# Designing a minibinder for UbiX

The target is the bacterial flavin prenyltransferase UbiX.

Target sequence: MKQKKIIIAITGASGVIYGLKLVETLNQHKNISTFIIISNAGKKVLDLEIPNWKQKFSKYNLYSENQLEAPMASGSWQHNGMVIIPCSMATLGYIAMGIGNNLIHRAADVCLKEEKKLILVPRETPLNLIHLKNMMQLKQAGATILPPCPNFYTKPKTISDLINQLVAKVLDHLQIEHNLSPRWGDKKLFKNF

Starting binder sequence: SSSAEIFKEVMMEVRGWLSPDQVRYLMRQVRESPDLSPEEKRQYLRILAEFLAMVKEREKRNS

Backbone model:
Amino acid sequence: MKQKKIIIAITGASGVIYGLKLVETLNQHKNISTFIIISNAGKKVLDLEIPNWKQKFSKYNLYSENQLEAPMASGSWQHNGMVIIPCSMATLGYIAMGIGNNLIHRAADVCLKEEKKLILVPRETPLNLIHLKNMMQLKQAGATILPPCPNFYTKPKTISDLINQLVAKVLDHLQIEHNLSPRWGDKKLFKNF
Amino acid sequence: SSSAEIFKEVMMEVRGWLSPDQVRYLMRQVRESPDLSPEEKRQYLRILAEFLAMVKEREKRNS
Repeated sequence: MKQKKIIIAITGASGVIYGLKLVETLNQHKNISTFIIISNAGKKVLDLEIPNWKQKFSKYNLYSENQLEAPMASGSWQHNGMVIIPCSMATLGYIAMGIGNNLIHRAADVCLKEEKKLILVPRETPLNLIHLKNMMQLKQAGATILPPCPNFYTKPKTISDLINQLVAKVLDHLQIEHNLSPRWGDKKLFKNF
Repeated sequence: SSSAEIFKEVMMEVRGWLSPDQVRYLMRQVRESPDLSPEEKRQYLRILAEFLAMVKEREKRNS
């Protein structure tokens, strides 16, 4: 069975639960190895939004943003995609301008240079023109921009449903099979994007 | 232009985050931008006008 290697970066934006859900989902697959990088700013947001995050991540392979010797910093290291979830506007800007200096920025830059899959899950409102220009540059460079859907006109749905919808989109872009079918009674239209 | 096509694609991705006020704010930023050519400003403003109409209609349905 072929082993897949997925890089997950969690940065300093609201919605770190999307990152946790993706990590948990990927690790249900025996043929997937995850390589997790949490930025210093991401740790601050995790402290606020998921106070027990250290326990939840204790069984996973964690890298510091300062570990520039890590495999994902090398263009010769093979992997099946990188996801930055959530992607802060600061992280987006560093990658778009090619001036990044931590492991997350370096690994993303390697993905762009080597034409490896790079998925960015930005989380910021309100947007300004600088944010949009950075997204334009990254999309032109080959990255996939997947913002979470903020439309809540179906208010009876749980936050879990919204998280599952985004994670399912990420898995589809990684070409990873998943069992994130709706279990909440909404099996038809809400999964079709 | 190619720039306008990429701008529209990004706007499609983020359209769920937009309110009418947010689109009007972006239109002002485009008009005042020192970094956009007059041609780019015209193209981006045309695109933003389309999104303003879309977002106003969505807000009307959701109210």

All structures and binding effects here are predicted, not measured, and could be mistaken.

## 1. Q22N

How does Q22N alter the way the binder recognises the target?

Result: Predicted recognition improves. In binder helix 2, the shorter amide keeps its contact with target P126 and adds a hydrogen bond to the backbone of target L127. That bond plausibly explains the gain, although binder W17 loses some contacts. This mutant becomes the incumbent, the best design so far and the basis for further swaps.

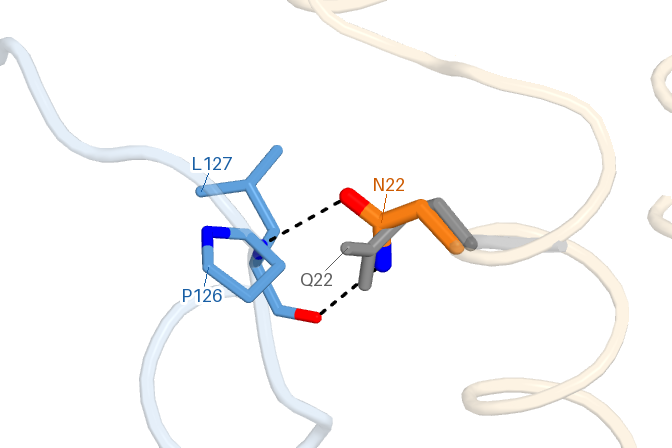
Q22N beside target P126 and L127, with the old side chain gray, the new one orange and target residues blue. The close-ups each come from a single predicted structure, whose polar contacts are dashed; the description keeps to bonds found in a majority of the models.

## 2. L26M

Is the L26M mutant predicted to gain or lose affinity for the target?

Result: It loses predicted affinity. In helix 2, leucine lies against target N128 and L132, whereas methionine reaches L127 and L132. The longer, more flexible chain may fit less snugly. The incumbent stays.

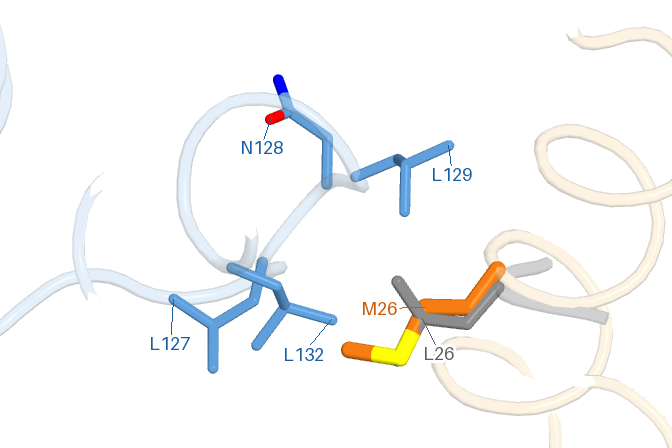
L26M with target L127, N128 and L132.

## 3. I6L and E32R

Would I6L with E32R make the binder better?

Result: Probably not; it looks unchanged. In helix 1, leucine keeps isoleucine's contacts with target M136 and Q140 and adds K139, to no evident benefit. Binder position 32 makes no lasting contact with either charge. Neither swap is kept.

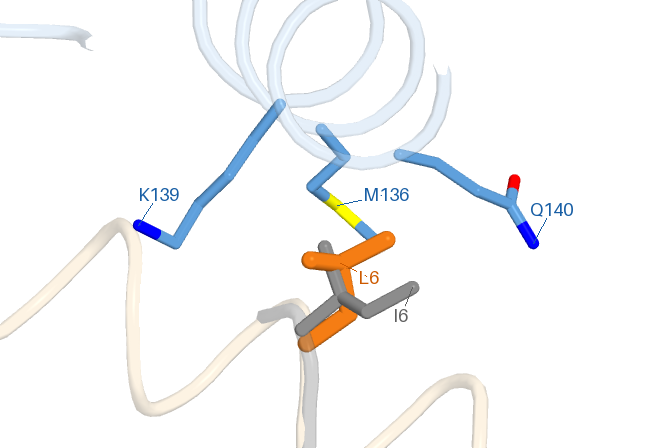
I6L with target M136, K139 and Q140.

## 4. N62I

How does N62I alter recognition of the target?

Result: Predicted recognition is unchanged. Neither side chain, at the end of binder helix 3, settles against the target, so the added hydrophobic surface seems to go unused. The incumbent stays.

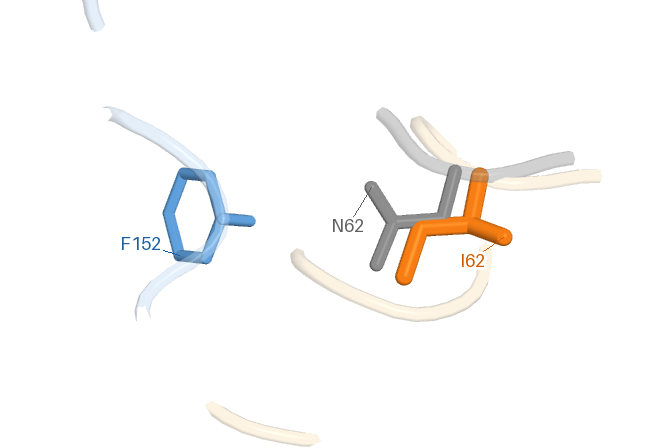
N62I with target F152.

## 5. V10I

Tell me whether the V10I mutant is expected to gain or lose affinity.

Result: Neither; predicted affinity is unchanged. Valine in helix 1 rests on target M135 and M136, and isoleucine extends to K139 and I145 as well. The extra methylene fits, but more contact need not mean a better design. V10 stays.

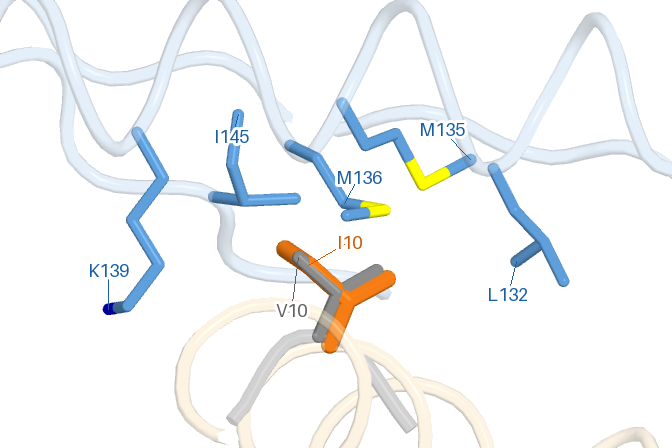
V10I with target M135, M136, K139 and I145.

## 6. V10L and G16M

Would V10L with G16M make the binder better?

Result: Probably not; it looks worse. L10 keeps target M135 but trades M136 for L132, which binder F7 stops touching. Further along helix 1, M16 meets target C149 and F152, which glycine only grazes. Leucine's different branching may unsettle the fit, but either swap could be responsible. Both are dropped.

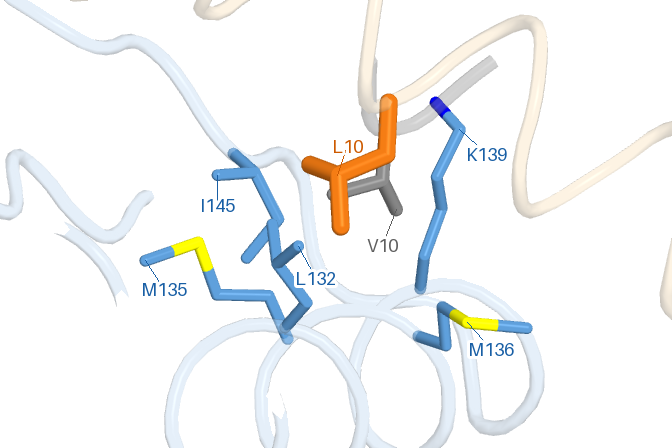
V10L with target L132, M135 and M136.

## 7. V10I and R61M

How do V10I and R61M alter recognition?

Result: Predicted recognition is unchanged. I10 again adds target K139 and I145, while M61 in helix 3 gives up arginine's faint contact with target Y153. Since V10I alone is neutral, R61M appears to matter little. The incumbent stays.

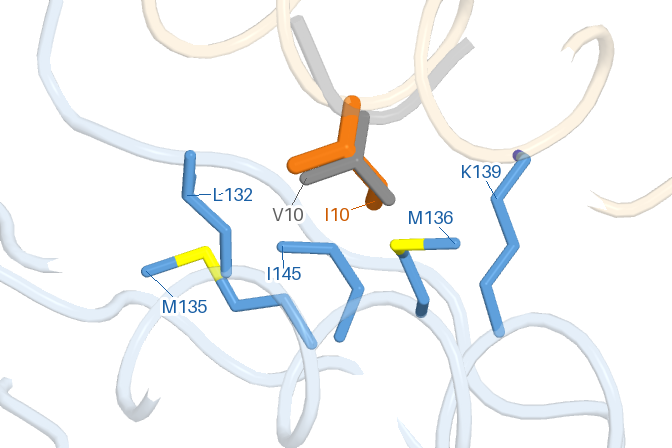
V10I with target M135, M136, K139 and I145.

## 8. S33R and R58N

Does the S33R/R58N mutant gain or lose predicted affinity?

Result: It loses a great deal in the prediction. Binder loop residue S33 only skims target L129 and K133. Arginine reaches L129 but brings positive charge close to K133. In helix 3, N58 forfeits arginine's contact with target F152, and binder F7 loses target L132. Repulsion is a plausible cause, though untested alone. Neither swap is kept.

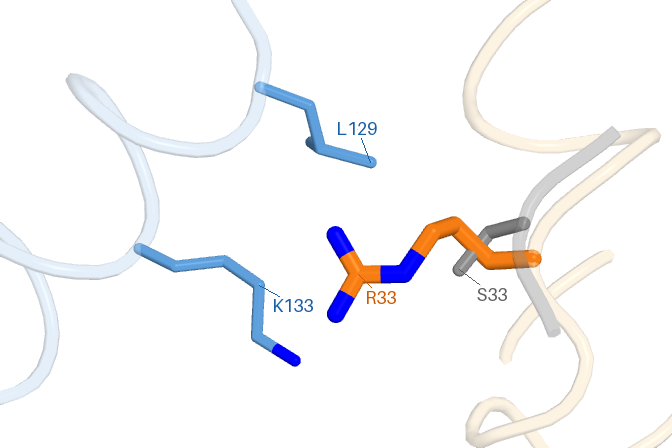
S33R with target L129 and K133.

## 9. F7Y and Q29V

Would F7Y with Q29V make the binder better?

Result: Probably not; it looks far worse. The mutant cannot be placed reliably on the target, so its contacts are unknown. In the incumbent, F7 in helix 1 covers target L132 and M136, where a hydroxyl might be unwelcome. Q29 in helix 2 hydrogen-bonds to the backbone of target L129, which valine's side chain cannot do. Either swap could be costly, and both are dropped.

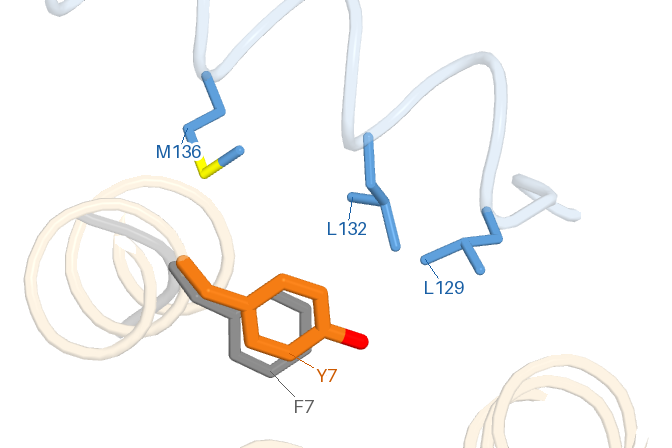
F7Y with target L129, L132 and M136.

## 10. I6L and W17M

How do I6L and W17M alter recognition?

Result: Predicted recognition improves. L6 again adds target K139. In helix 1, W17 touches target R123, T125 and P148, hydrogen-bonding to the P148 backbone. Methionine gives up that bond, keeps R123 and instead meets E124, L127, P147 and C149. Its flexible chain may settle better between these target loops. I6L is neutral alongside E32R, which points to W17M without isolating it. Both swaps enter the new incumbent.

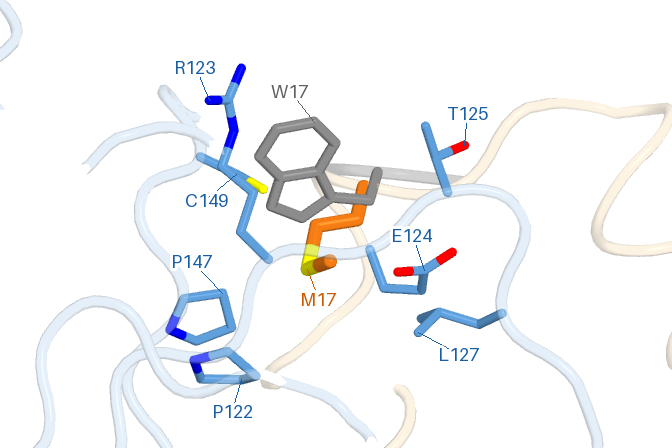
W17M with target R123, E124, T125, L127, P147 and C149.

## 11. S33W and Y44I

Tell me whether the S33W/Y44I mutant is expected to gain or lose affinity.

Result: Predicted affinity falls sharply. W33 lies against target L129 and K133, which serine merely brushes, while I44 in helix 3 loses tyrosine's marginal contact with target M136. These contacts do not explain so large a drop. Bulk at 33 may be awkward, or Y44 may support the binder's fold. The incumbent stays.

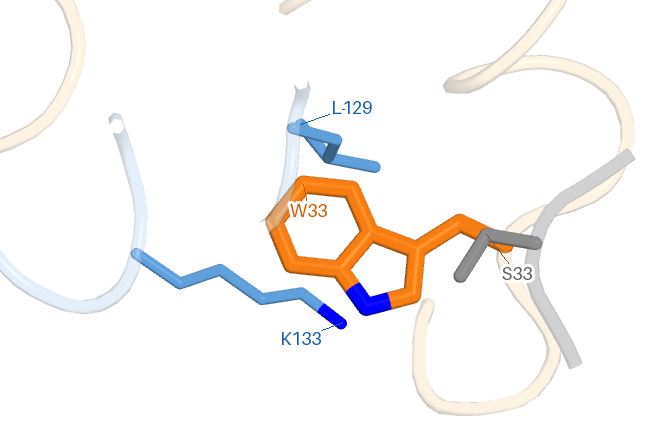
S33W with target L129 and K133.

## 12. L26A and Q29E

Would L26A with Q29E make the binder better?

Result: Probably not; it looks worse. Alanine falls short of target N128 and L132, both of which leucine reaches. E29 retains glutamine's contacts, including a hydrogen bond to the target L129 backbone. Lost packing at 26 seems the likelier cause, though the new charge could contribute. Neither swap is kept.

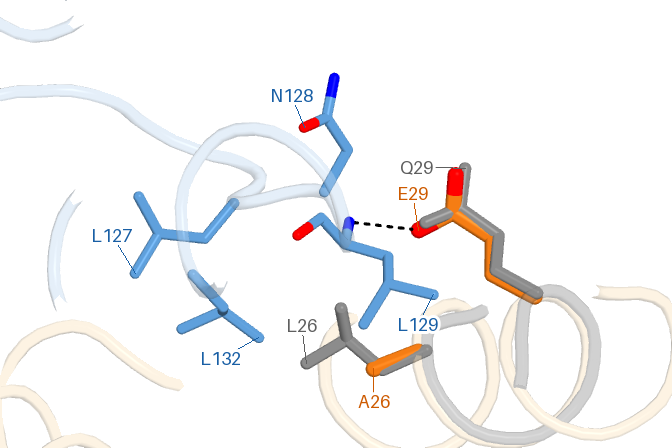
L26A and Q29E with target N128, L129 and L132.

## 13. E13F and M17F

How do E13F and M17F alter recognition?

Result: Predicted recognition worsens. In helix 1, F13 exchanges a salt bridge with target K139 for packing against K139, I145 and P147. F17 loses methionine's contacts with target E124 and L127 while gaining T125 and P148, resembling the earlier tryptophan. A rigid ring may suit this site less well, but the swaps are not separated. The incumbent stays.

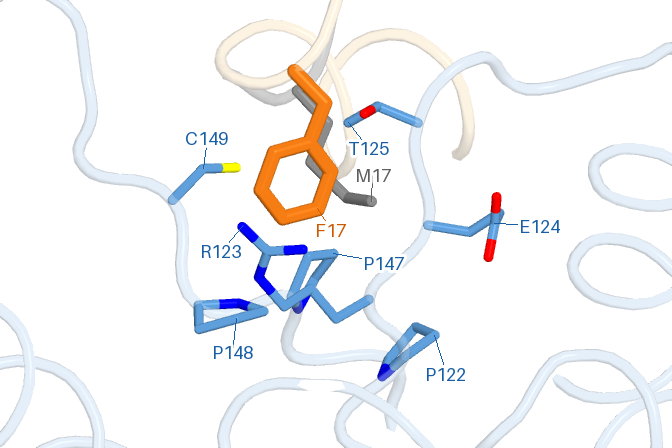
M17F with target R123, E124, T125, P147, P148 and C149.

## 14. N22W and Y25T

Is the N22W/Y25T mutant predicted to gain or lose affinity?

Result: It loses heavily in the prediction. W22 spreads over target T125, P126 and L127 but lacks asparagine's backbone hydrogen bond. T25, also in helix 2, loses tyrosine's contact with target N128. Together the swaps probably loosen the hold on this target loop, and both are dropped.

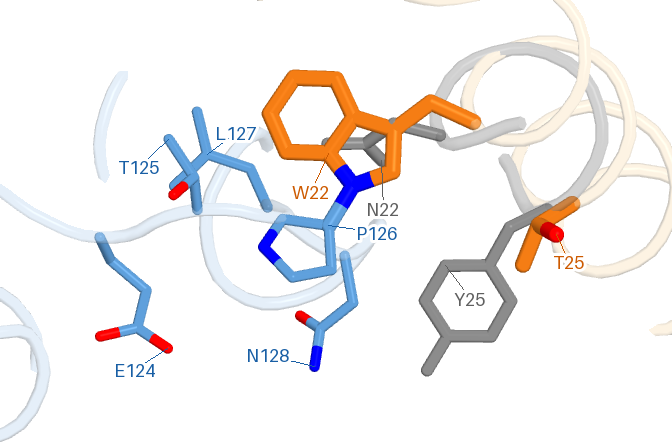
N22W and Y25T with target T125, P126, L127 and N128.

## 15. V14A and D35S

Would V14A with D35S make the binder better?

Result: Probably not; it looks worse. Valine in helix 1 nestles against target L127 and M135, whereas alanine only grazes L127 and P147. In the binder's loop, S35 hydrogen-bonds to target K133, which aspartate scarcely reaches. The lost hydrophobic packing may outweigh that bond. The incumbent stays.

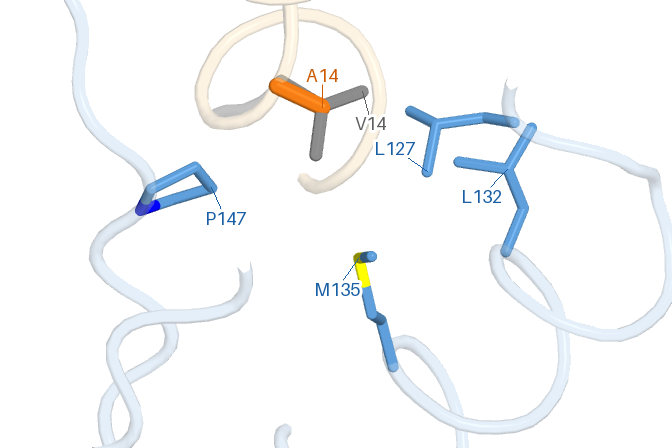
V14A with target L127, M135 and P147.

## 16. L26V

How does L26V alter recognition?

Result: Predicted recognition is unchanged. Valine gives up target N128 but keeps L132, which binder M11 now also touches. Methionine reaches L132 too yet fares worse, so a compact, branched shape may be what suits position 26. L26 stays.

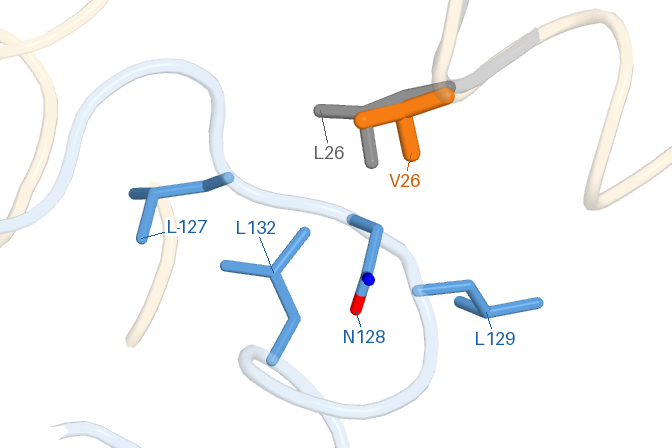
L26V with target N128 and L132.

## 17. E13L and R58G

Does the E13L/R58G mutant gain or lose predicted affinity?

Result: Neither; predicted affinity holds steady. L13 touches target K139 without glutamate's salt bridge, but binder E9 forms one instead, perhaps compensating. Binder position 58 has no persistent contact in either design. Neither swap is kept.

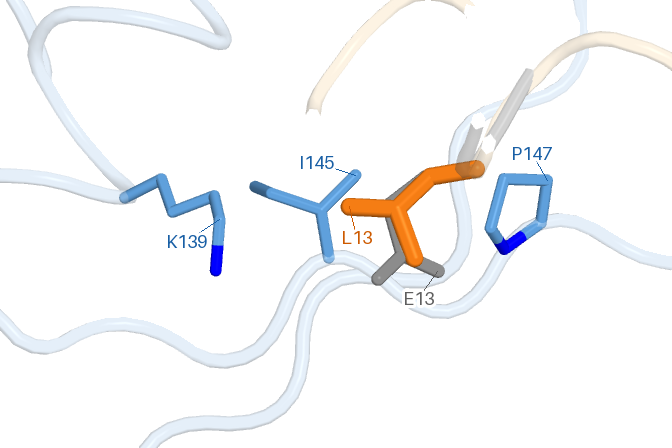
E13L with target K139, I145 and P147.

## 18. M17D and D35Q

Would M17D with D35Q make the binder better?

Result: Probably not; it looks far worse. Aspartate only skims target T125, P147 and C149, abandoning methionine's close fit. Binder position 35 remains marginal to target K133. A short, charged side chain at a largely nonpolar site is the likelier cause. The incumbent stays.

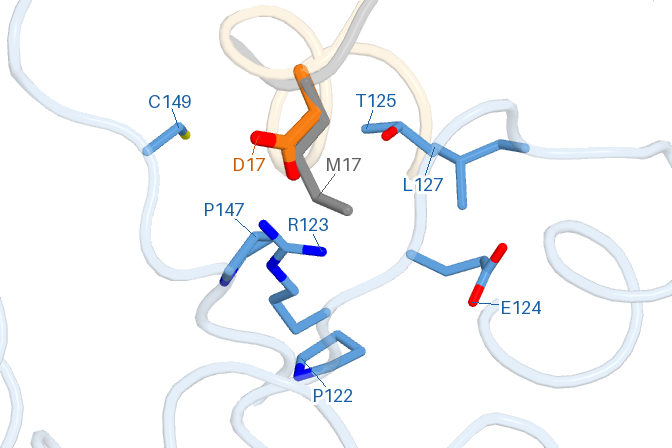
M17D with target R123, E124, T125, L127, P147 and C149.

## What this target wants

The best design is mutant 10, carrying I6L, Q22N and W17M. It is predicted to be far better than the start, with a confidently modelled interface.

Final sequence: SSSAELFKEVMMEVRGMLSPDNVRYLMRQVRESPDLSPEEKRQYLRILAEFLAMVKEREKRNS

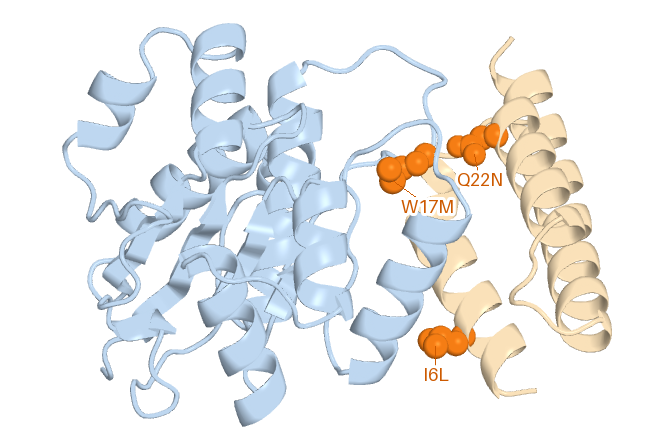
The final complex, with the target pale blue, the binder pale orange and the I6L, W17M and Q22N side chains as orange spheres.

The predictions favor a hydrophobic face on binder helix 1, with L6, F7, V10 and V14 covering target L127, L132, M135 and M136. Isoleucine serves equally at 10. They favor flexible methionine at binder position 17, between target R123 and P147. Binder E13 pairs with target K139, though E9 appears able to stand in.

On binder helix 2, they favor N22 and Q29 for hydrogen bonds to the backbone of target L127 and L129, Y25 against target N128, and leucine or valine at 26 against target L132. Binder V30 adds contact with target L129.

The predictions disfavor methionine at binder position 26. Paired swaps, where blame is less certain, also warn against alanine at 14 or 26, phenylalanine or aspartate at 17, bulky or positive residues at 33, and the combinations V10L/G16M, F7Y/Q29V and N22W/Y25T. Swaps at binder positions 32, 61 and 62 show no predicted benefit.